# Changing a minibinder against a CsbD-like protein

The target is a CsbD-like domain-containing protein from the Terrabacteria group: MSENSGLNKKLDGAVDKAAGKAKEALGKATGDKSTERDGKKDQLKGGAKKTVGNAQQNLEDTNRH

The starting design is an 88-residue minibinder: SRERDKRLSRRVASILAEVAFEGKRTGNESFIKIVEDVGFEDIPERPYLDPKEKLRLGIERFLNLADKHPKLKKFAERMREILRELEA

Backbone model:
């Protein structure tokens, strides 16, 4: 089965989250709202991928109250 | 000038993404952690810095962290290029 191992999915999520966090901060720093919003979306994707990679959907990253 | 800062910031973000991807490719989570540690999380606490200085601060943080990892030297070189463009 291709690259759907838990470790690979976890690392994909971590990459998206880290890159999204940097993108959001850089957008804020330069007033680029489009980049900021993309960074926030990437962080959410990264959190979801990381949770799925742990074999159980743990909604802790998406449970914001 | 704001447009230039935005373009340079997107290049910085692209380099950080490449560093994180290199961590995935090699199974080295410390590269991903470096990208997280550069984070820019204190930017809202620094409204007195203009966008150029905020970008410079983030690049310098990356350079300090990458100095400990020779495999990140090529990415540090690209970040220094962006610094030179900021200073021009």
């Amino acid at each position: 089965m291709s690259e759907n191992s838990g470790l690979n999915k976890k690392l994909d999520g971590a990459v998206d989250k880290a890159a999204g966090k940097a993108k959001e901060a850089l957008g804020k720093a330069t007033g680029d709202k489009s980049t900021e919003r993309d960074g926030k979306k990437d962080q959410l994707k990264g959190g979801a991928k990381k949770t799925v990679g742990n074999a159980q959907q743990n909604l802790e990253d998406t449970n914001r109250h | 000038s704001r447009e230039r800062d935005k373009r340079l910031s997107r290049r910085v973000a692209s380099i950080l993404a490449e560093v994180a991807f290199e961590g995935k490719r090699t199974g080295n989570e410390s590269f991903i952690k470096i990208v997280e540690d550069v984070g820019f999380e204190d930017i809202p606490e620094r409204p007195y810095l203009d966008p150029k200085e905020k970008l410079r601060l983030g690049i310098e943080r990356f350079l300090n962290l990458a100095d400990k990892h020779p495999k990140l030297k090529k990415f540090a070189e690209r970040m220094r290029e962006i610094l030179r463009e900021l200073e021009a």

The site is a mostly helical stretch of the target, from Leu7 to Thr35. Its surface mixes small alanines with the larger hydrophobic side chains of Leu11, Val15 and Leu26. The target also offers charges, including Asp12 near one end, Lys21 midway and Asp32 in a loop near the other end. The binder meets this stretch with residues from four helices.

Every structure and outcome here comes from computation, and none has been measured. The candidates form a ranked series, each compared with the best design so far, called the template. From here on, residues belong to the binder unless marked as the target's.

## 1. What do Phe40→Trp and Leu55→Phe do?

Predicted binding is far weaker. In the starting design, Phe40 on helix 3 rests against target Ala25 and Leu26, while Leu55 on helix 4 grazes the same leucine. The candidate has no reliable pose. Two larger side chains may overcrowd this patch, though either could be responsible.

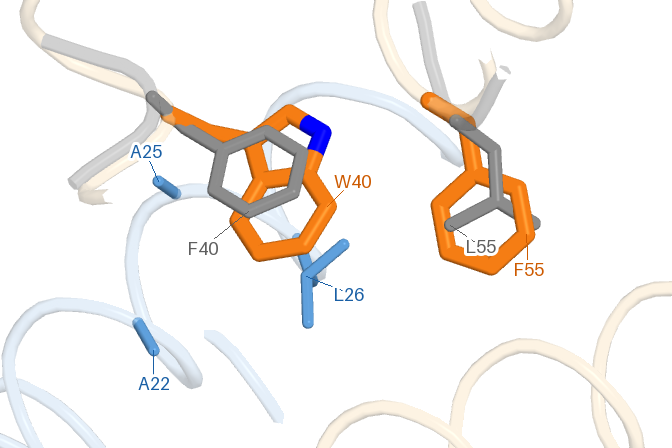
Phe40→Trp and Leu55→Phe are overlaid on the template's pose, with old side chains in gray, new ones in orange and target Ala22, Ala25 and Leu26 in blue. The close-ups each come from a single predicted structure, whose polar contacts are dashed; the text goes by what most predictions agree on, which may be fewer bonds.

## 2. How do Arg10→Glu and Leu16→Met fare?

They weaken predicted binding sharply and leave the pose uncertain. On helix 1, Arg10 forms a salt bridge with target Asp32 and a hydrogen bond to target Thr35, and Leu16 lies against target Ala22. Glutamate would set one negative charge beside another, a plausible cause, although the methionine may contribute.

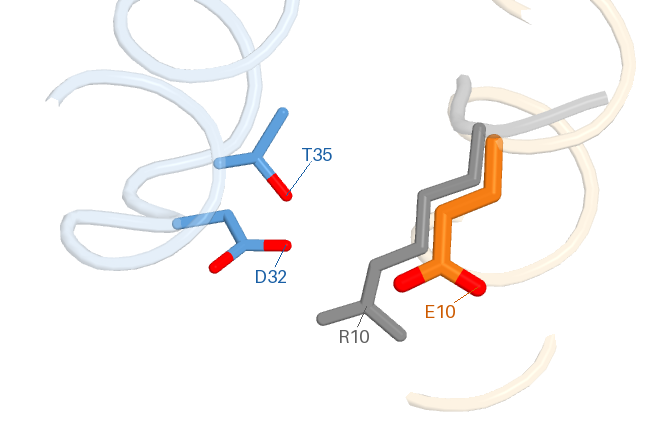
Arg10→Glu is laid onto the template's pose beside target Asp32 and Thr35.

## 3. What follows from Ser9→Ala and Ala20→Gly?

This candidate is predicted to bind much more weakly. Along helix 1 of the template, Ser9 meets target Leu26 and Ala20 meets target Val15. Glycine at 20 removes a contacting methyl group and may loosen the helix, but without a dependable pose the cause stays open.

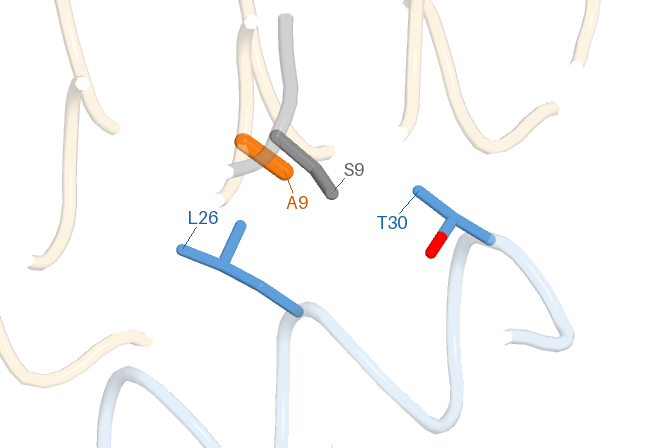
Ser9→Ala appears with target Leu26 and Thr30.

## 4. What happens with Glu41→Tyr and Leu55→Gln?

Modelled binding becomes far weaker, and the binder cannot be placed with confidence. Glu41 on helix 3 makes a salt bridge with target Lys21, which neutral tyrosine cannot reproduce. Glutamine at 55 meanwhile puts a polar group near the hydrophobic target Leu26. Either could be costly.

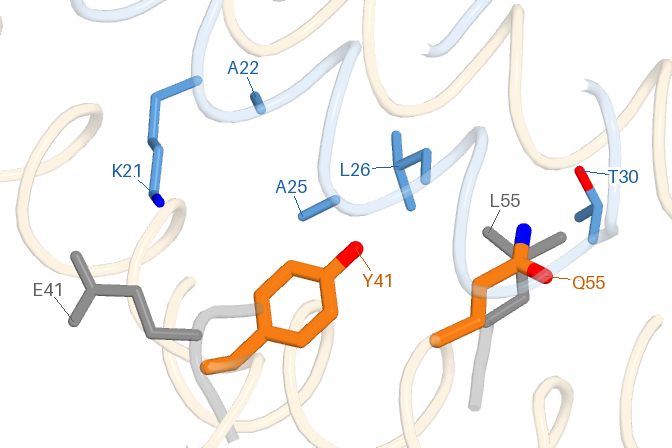
Glu41→Tyr and Leu55→Gln are shown with target Lys21, Leu26 and Thr30.

## 5. Where do Ala13→Lys and Glu41→Gln lead?

They lead to much weaker predicted binding, with no trustworthy pose. Position 41 again loses the charge that pairs with target Lys21. Ala13 on helix 1 only brushes target Lys23 and Leu26, so a lysine there could bring both crowding and repulsion between positive charges.

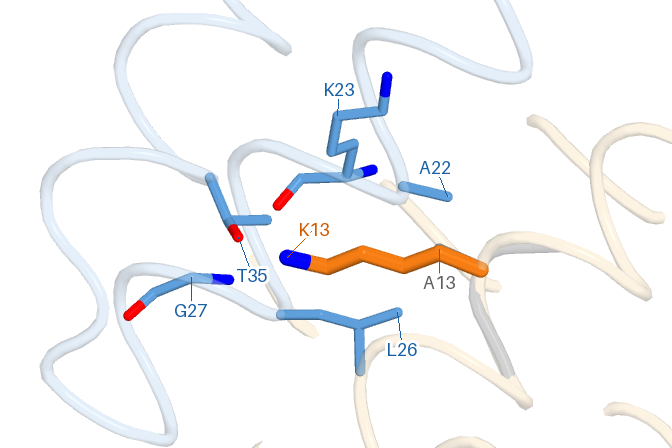
Ala13→Lys is overlaid on the template's pose near target Ala22, Lys23 and Leu26.

## 6. What is the effect of Lys6→Gln and Ser9→Gly?

Predicted binding is stronger, and both helix 1 changes enter the template. Where Lys6 lies against target Asp32, Gln6 touches target Thr30 as well and hydrogen bonds to the backbone of target Thr30 and Gly31. Gly9 gives up serine's packing against target Leu26, keeping only faint contact, while Leu55 gains contact with target Thr30.

An amide suits the exposed backbone of a loop, and glycine may let the helix settle closer. Their contributions cannot be separated here.

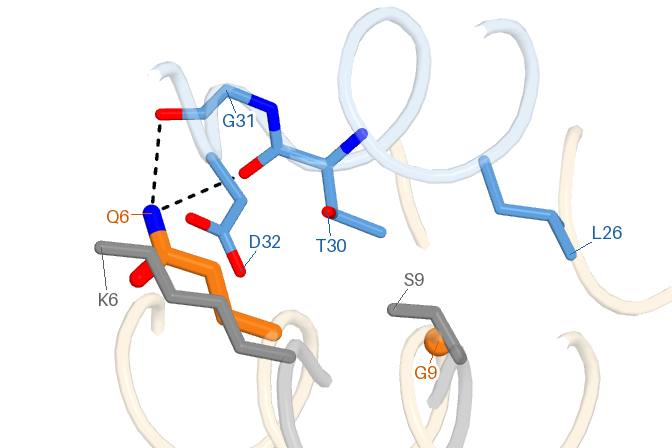
Lys6→Gln and Ser9→Gly are drawn with target Leu26, Thr30, Gly31 and Asp32.

## 7. How does the template take Leu16→Glu and Val35→Met?

Binding is predicted to be far weaker, and the pose is unresolved. Leu16 covers target Ala22, and Val35 on helix 2 covers target Ala18. These alanines offer no partner for a charge and probably little room for a longer side chain, so both changes are suspect.

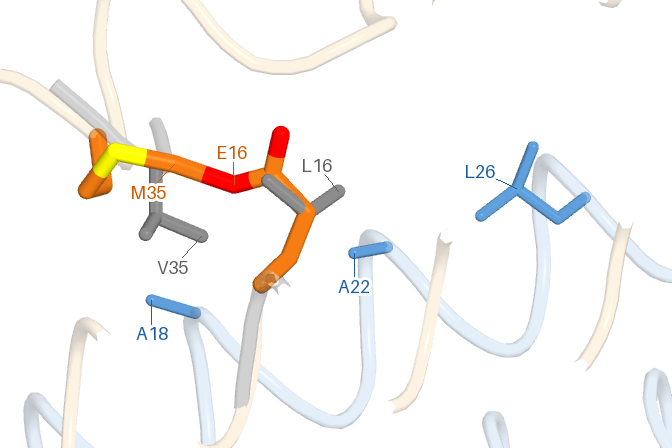
Leu16→Glu and Val35→Met are placed on the template's pose with target Ala18, Ala22 and Leu26.

## 8. What comes of Asp5→Tyr and Ala20→Lys?

The pair gives weaker predicted binding. Position 5, early in helix 1, only skims target Thr30 with either residue. Lys20 keeps alanine's contact with target Val15, reaches target Ala19 and forms a salt bridge with target Asp16, while Gln6 adds packing against target Gly31.

However, Leu16, Ile32 and Phe40 lose contact with target Ala22, Ala14 and Ala25, respectively. The new salt bridge may be poor compensation for that hydrophobic packing.

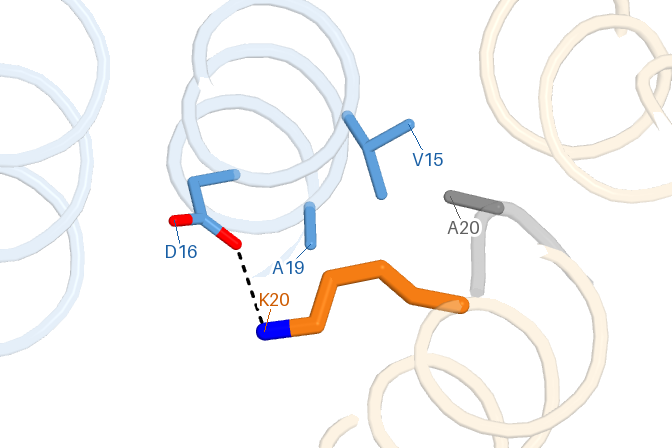
Ala20→Lys is seen beside target Val15, Asp16 and Ala19.

## 9. What about Gln6→Asn and Arg10→Tyr?

Computed binding is much weaker, with no convincing pose. Asparagine is one carbon shorter than glutamine and may fall short of the backbone at target Thr30 and Gly31. Tyrosine lacks the charge for arginine's salt bridge with target Asp32, so both changes could loosen the hold on the loop.

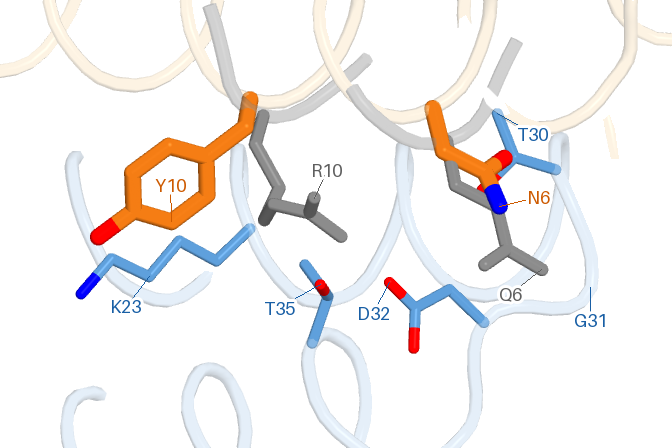
Gln6→Asn and Arg10→Tyr appear with target Thr30, Gly31, Asp32 and Thr35.

## 10. How do Ala17→Leu and Phe40→Met play out?

They make predicted binding far weaker and the placement unreliable. Ala17 on helix 1 just reaches target Ala19, and Phe40 covers target Ala25 and Leu26. Flexible methionine may be a poor substitute for a flat, rigid ring, though the leucine's part is unknown.

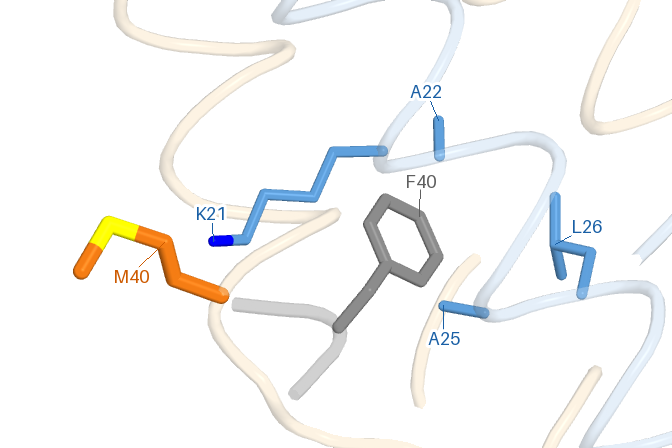
Phe40→Met is superimposed on the template's pose near target Lys21, Ala22, Ala25 and Leu26.

## 11. What do Arg10→His and Ala13→Ile bring?

The result is much weaker modelled binding, without a settled pose. Histidine is shorter than arginine and mostly neutral, so it is unlikely to preserve the salt bridge with target Asp32. In this template Ala13 sits against target Lys23, where a branched isoleucine may not fit.

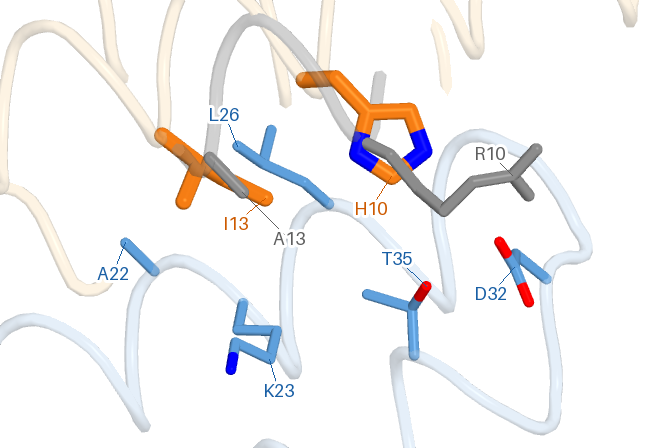
Arg10→His and Ala13→Ile are shown with target Lys23, Leu26, Asp32 and Thr35.

## 12. What results from Gln6→Tyr and Phe40→Ile?

Predicted binding weakens greatly, and no clear pose emerges. Tyrosine removes the amide that bonds to the backbone of target Thr30 and Gly31. Isoleucine is hydrophobic, but it branches close to the backbone and may not reach across target Ala25 and Leu26 as phenylalanine does.

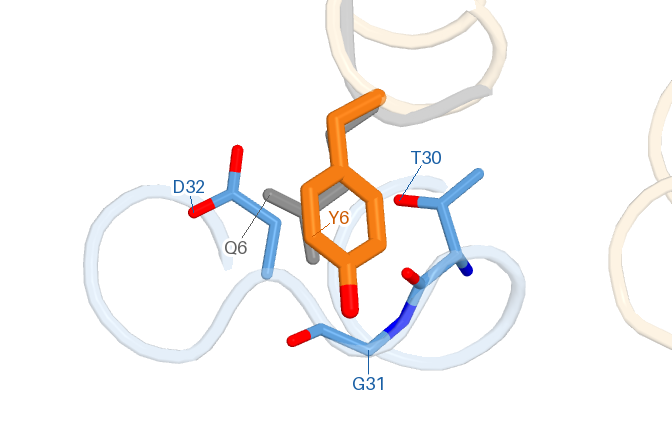
Gln6→Tyr is laid onto the template's pose beside target Thr30, Gly31 and Asp32.

## 13. How do Gln6→Lys and Pro44→Tyr fare?

This candidate is predicted to bind more strongly and becomes the template. The returning Lys6 keeps contact with target Thr30 and Asp32 but loses glutamine's backbone hydrogen bonds, which are evidently dispensable. On helix 3, Pro44 touches target Ala25 and Lys28, whereas Tyr44 touches target Ala25 and Ala29.

Replacing proline may relax the helix or improve its fit against these alanines, but neither change is tested alone.

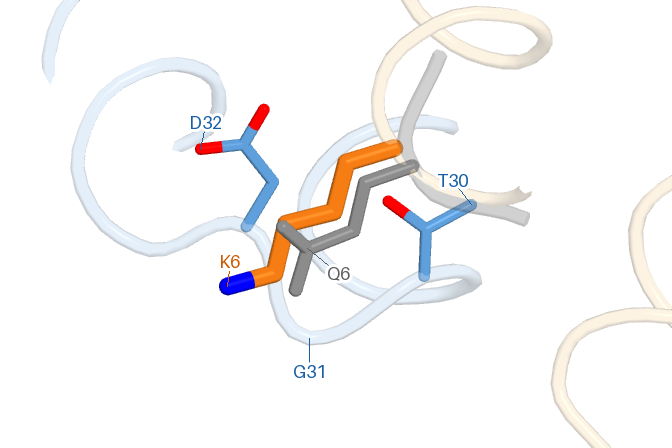
Gln6→Lys is drawn with target Thr30, Gly31 and Asp32.

## 14. What happens with Lys6→His and Val12→Arg?

Expected binding is far weaker, and the pose is in doubt. Val12 on helix 1 makes hydrophobic contact with target Leu26, probably an awkward setting for a long, charged arginine. Histidine may also fail to follow lysine's path along target Thr30 and Asp32.

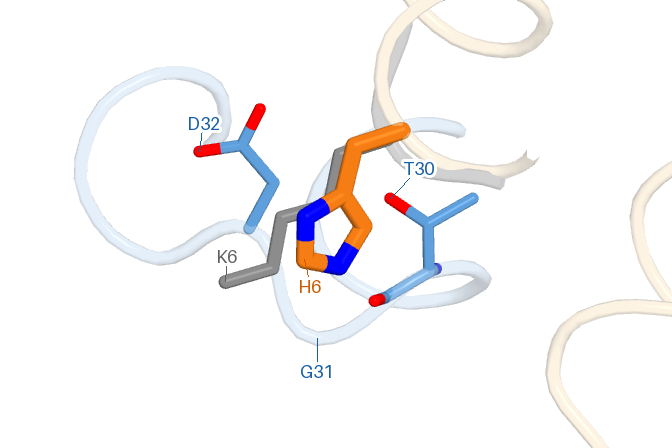
Lys6→His is overlaid on the template's pose next to target Thr30, Gly31 and Asp32.

## 15. Where do Lys24→Asn and Tyr44→Val lead?

Predicted binding comes out weaker. Lys24 on helix 1 lies across target Leu11, Asp12 and Val15, forming a salt bridge with the aspartate. Asn24 keeps the hydrophobic contacts but offers the aspartate only a hydrogen bond, and Glu29 loses touch with target Leu11.

Val44 retains contact with target Ala25 and Ala29 and adds target Lys28. The losses around position 24 therefore look the likelier cause.

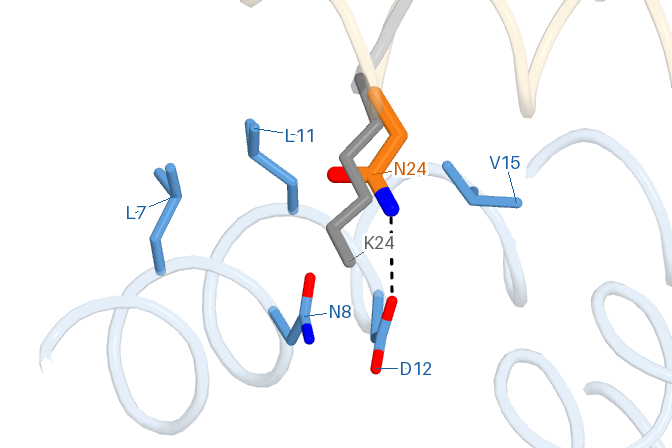
Lys24→Asn is shown near target Leu11, Asp12 and Val15, with the template laid onto the candidate's pose.

## 16. What is the effect of Lys6→His and Gly9→Ile?

Together they give far weaker predicted binding. Where glycine hardly meets the target, Ile9 presses against target Leu26, Thr30 and Thr35, and Tyr44 gains target Lys28. Yet His6 keeps target Asp32 while losing target Thr30, Arg10 loses its salt bridge with target Asp32, and Leu16 leaves target Ala22. Isoleucine may act as a wedge, gaining its own contacts while displacing helix 1.

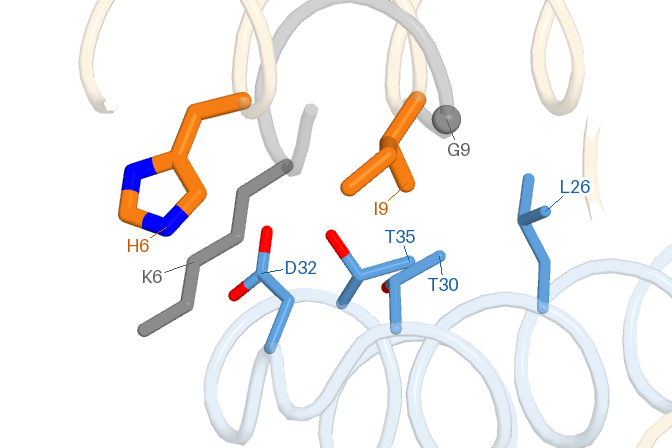
Lys6→His and Gly9→Ile appear with target Leu26, Thr30, Asp32 and Thr35, with the template overlaid on the candidate's pose.

## 17. What follows from Gly9→His and Arg10→Asp?

Modelled binding is much weaker, and there is no reliable pose to inspect. Histidine adds bulk where glycine passes close to target Leu26 and Thr30. Aspartate replaces the positive partner of target Asp32 with a like charge. Crowding and repulsion are both plausible.

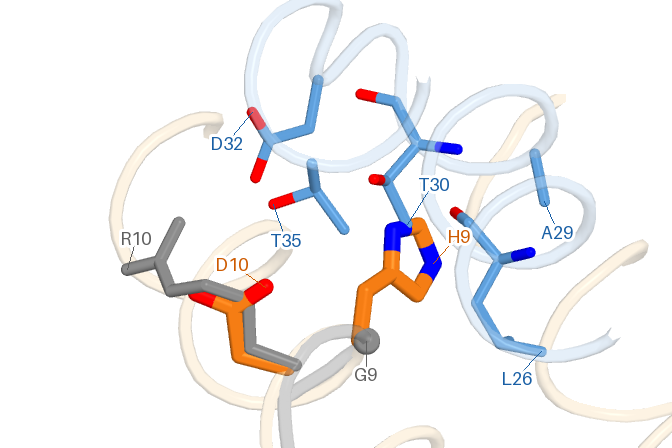
Gly9→His and Arg10→Asp are placed on the template's pose near target Leu26, Thr30 and Asp32.

## 18. What comes of Val12→Ile and Tyr44→Ala?

Predicted binding grows stronger, and both changes join the template. Ile12 meets target Leu26 as valine does, Ala44 keeps tyrosine's contacts with target Ala25 and Ala29, and Glu36 on helix 2 regains contact with target Ala18.

Isoleucine's extra carbon may fill space beside the leucine, and the tyrosine ring appears unnecessary. Such similar contacts explain the gain only in part.

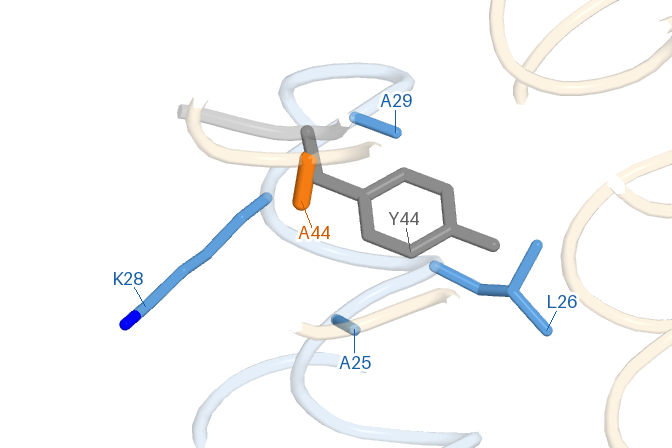
Tyr44→Ala is seen with target Ala25, Leu26, Lys28 and Ala29.

## 19. What do Ala17→Tyr and Phe21→Tyr do?

Predicted binding is about the same, so the template stays. On helix 1, Ala17 and Phe21 only graze target Ala19 and Val15, respectively. The tyrosines make both contacts fuller, and Tyr17 also touches target Lys23 and hydrogen bonds to target Asp42. The contacts do not explain why this brings no gain.

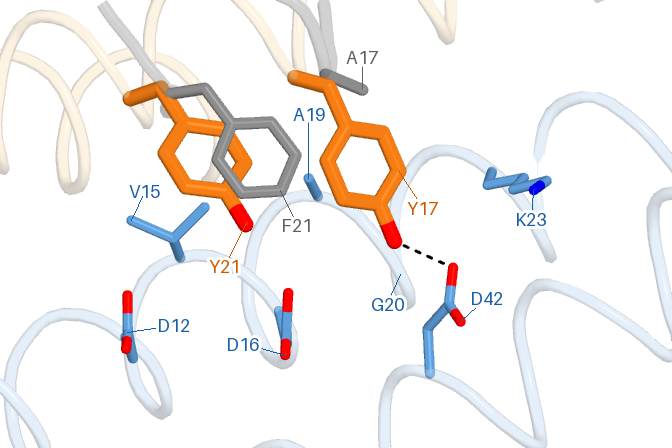
Ala17→Tyr and Phe21→Tyr are drawn with target Val15, Ala19, Lys23 and Asp42.

## What does this target want from a binder?

The best design is candidate 18, predicted to bind far more strongly than the start. Its net changes are Ser9→Gly, Val12→Ile and Pro44→Ala, giving this sequence: SRERDKRLGRRIASILAEVAFEGKRTGNESFIKIVEDVGFEDIAERPYLDPKEKLRLGIERFLNLADKHPKLKKFAERMREILRELEA

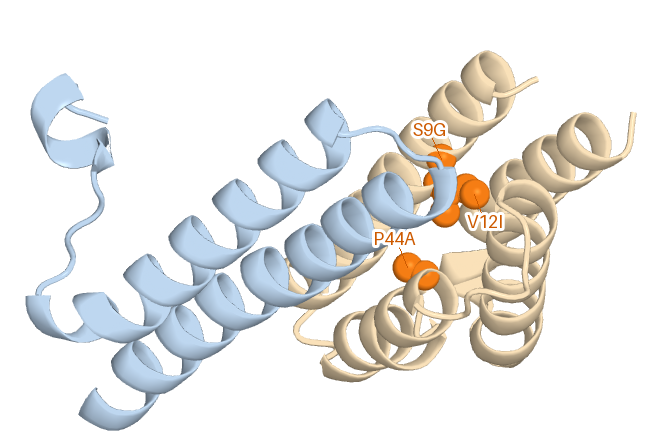
The final complex is shown with the target in pale blue, the binder in pale orange and the side chains that differ from the start as orange spheres.

The predictions favor hydrophobic packing along the target helix, with a positive charge at each end. Arg10 pairs with target Asp32 and Lys24 with target Asp12, and every candidate that replaces either has weaker predicted binding. Between them, Ile32 covers target Ala14 and Val15, Val35 covers target Ala18, and Ile12 and Phe40 meet target Leu26. Branched hydrophobic residues seem to suit positions 12 and 35, while at 40 no candidate with tryptophan, methionine or isoleucine matches phenylalanine.

Small residues are favored where the chains seem to run close: glycine at 9 and alanine at 13 and 20. Alanine is also enough at 44. Position 6 accepts lysine or glutamine, both long, flexible and polar, beside the target's loop, while Pro51, Lys54 and Leu55 cover target Ala29 and Thr30.

The predictions argue against acids at 10, charges at 12 or 16, and bulk at 9 or 13. Because the changes come in pairs, each of these preferences is an inference. Across the series, added contacts alone are a poor guide, and the favored designs keep both end salt bridges and a close hydrophobic fit between them.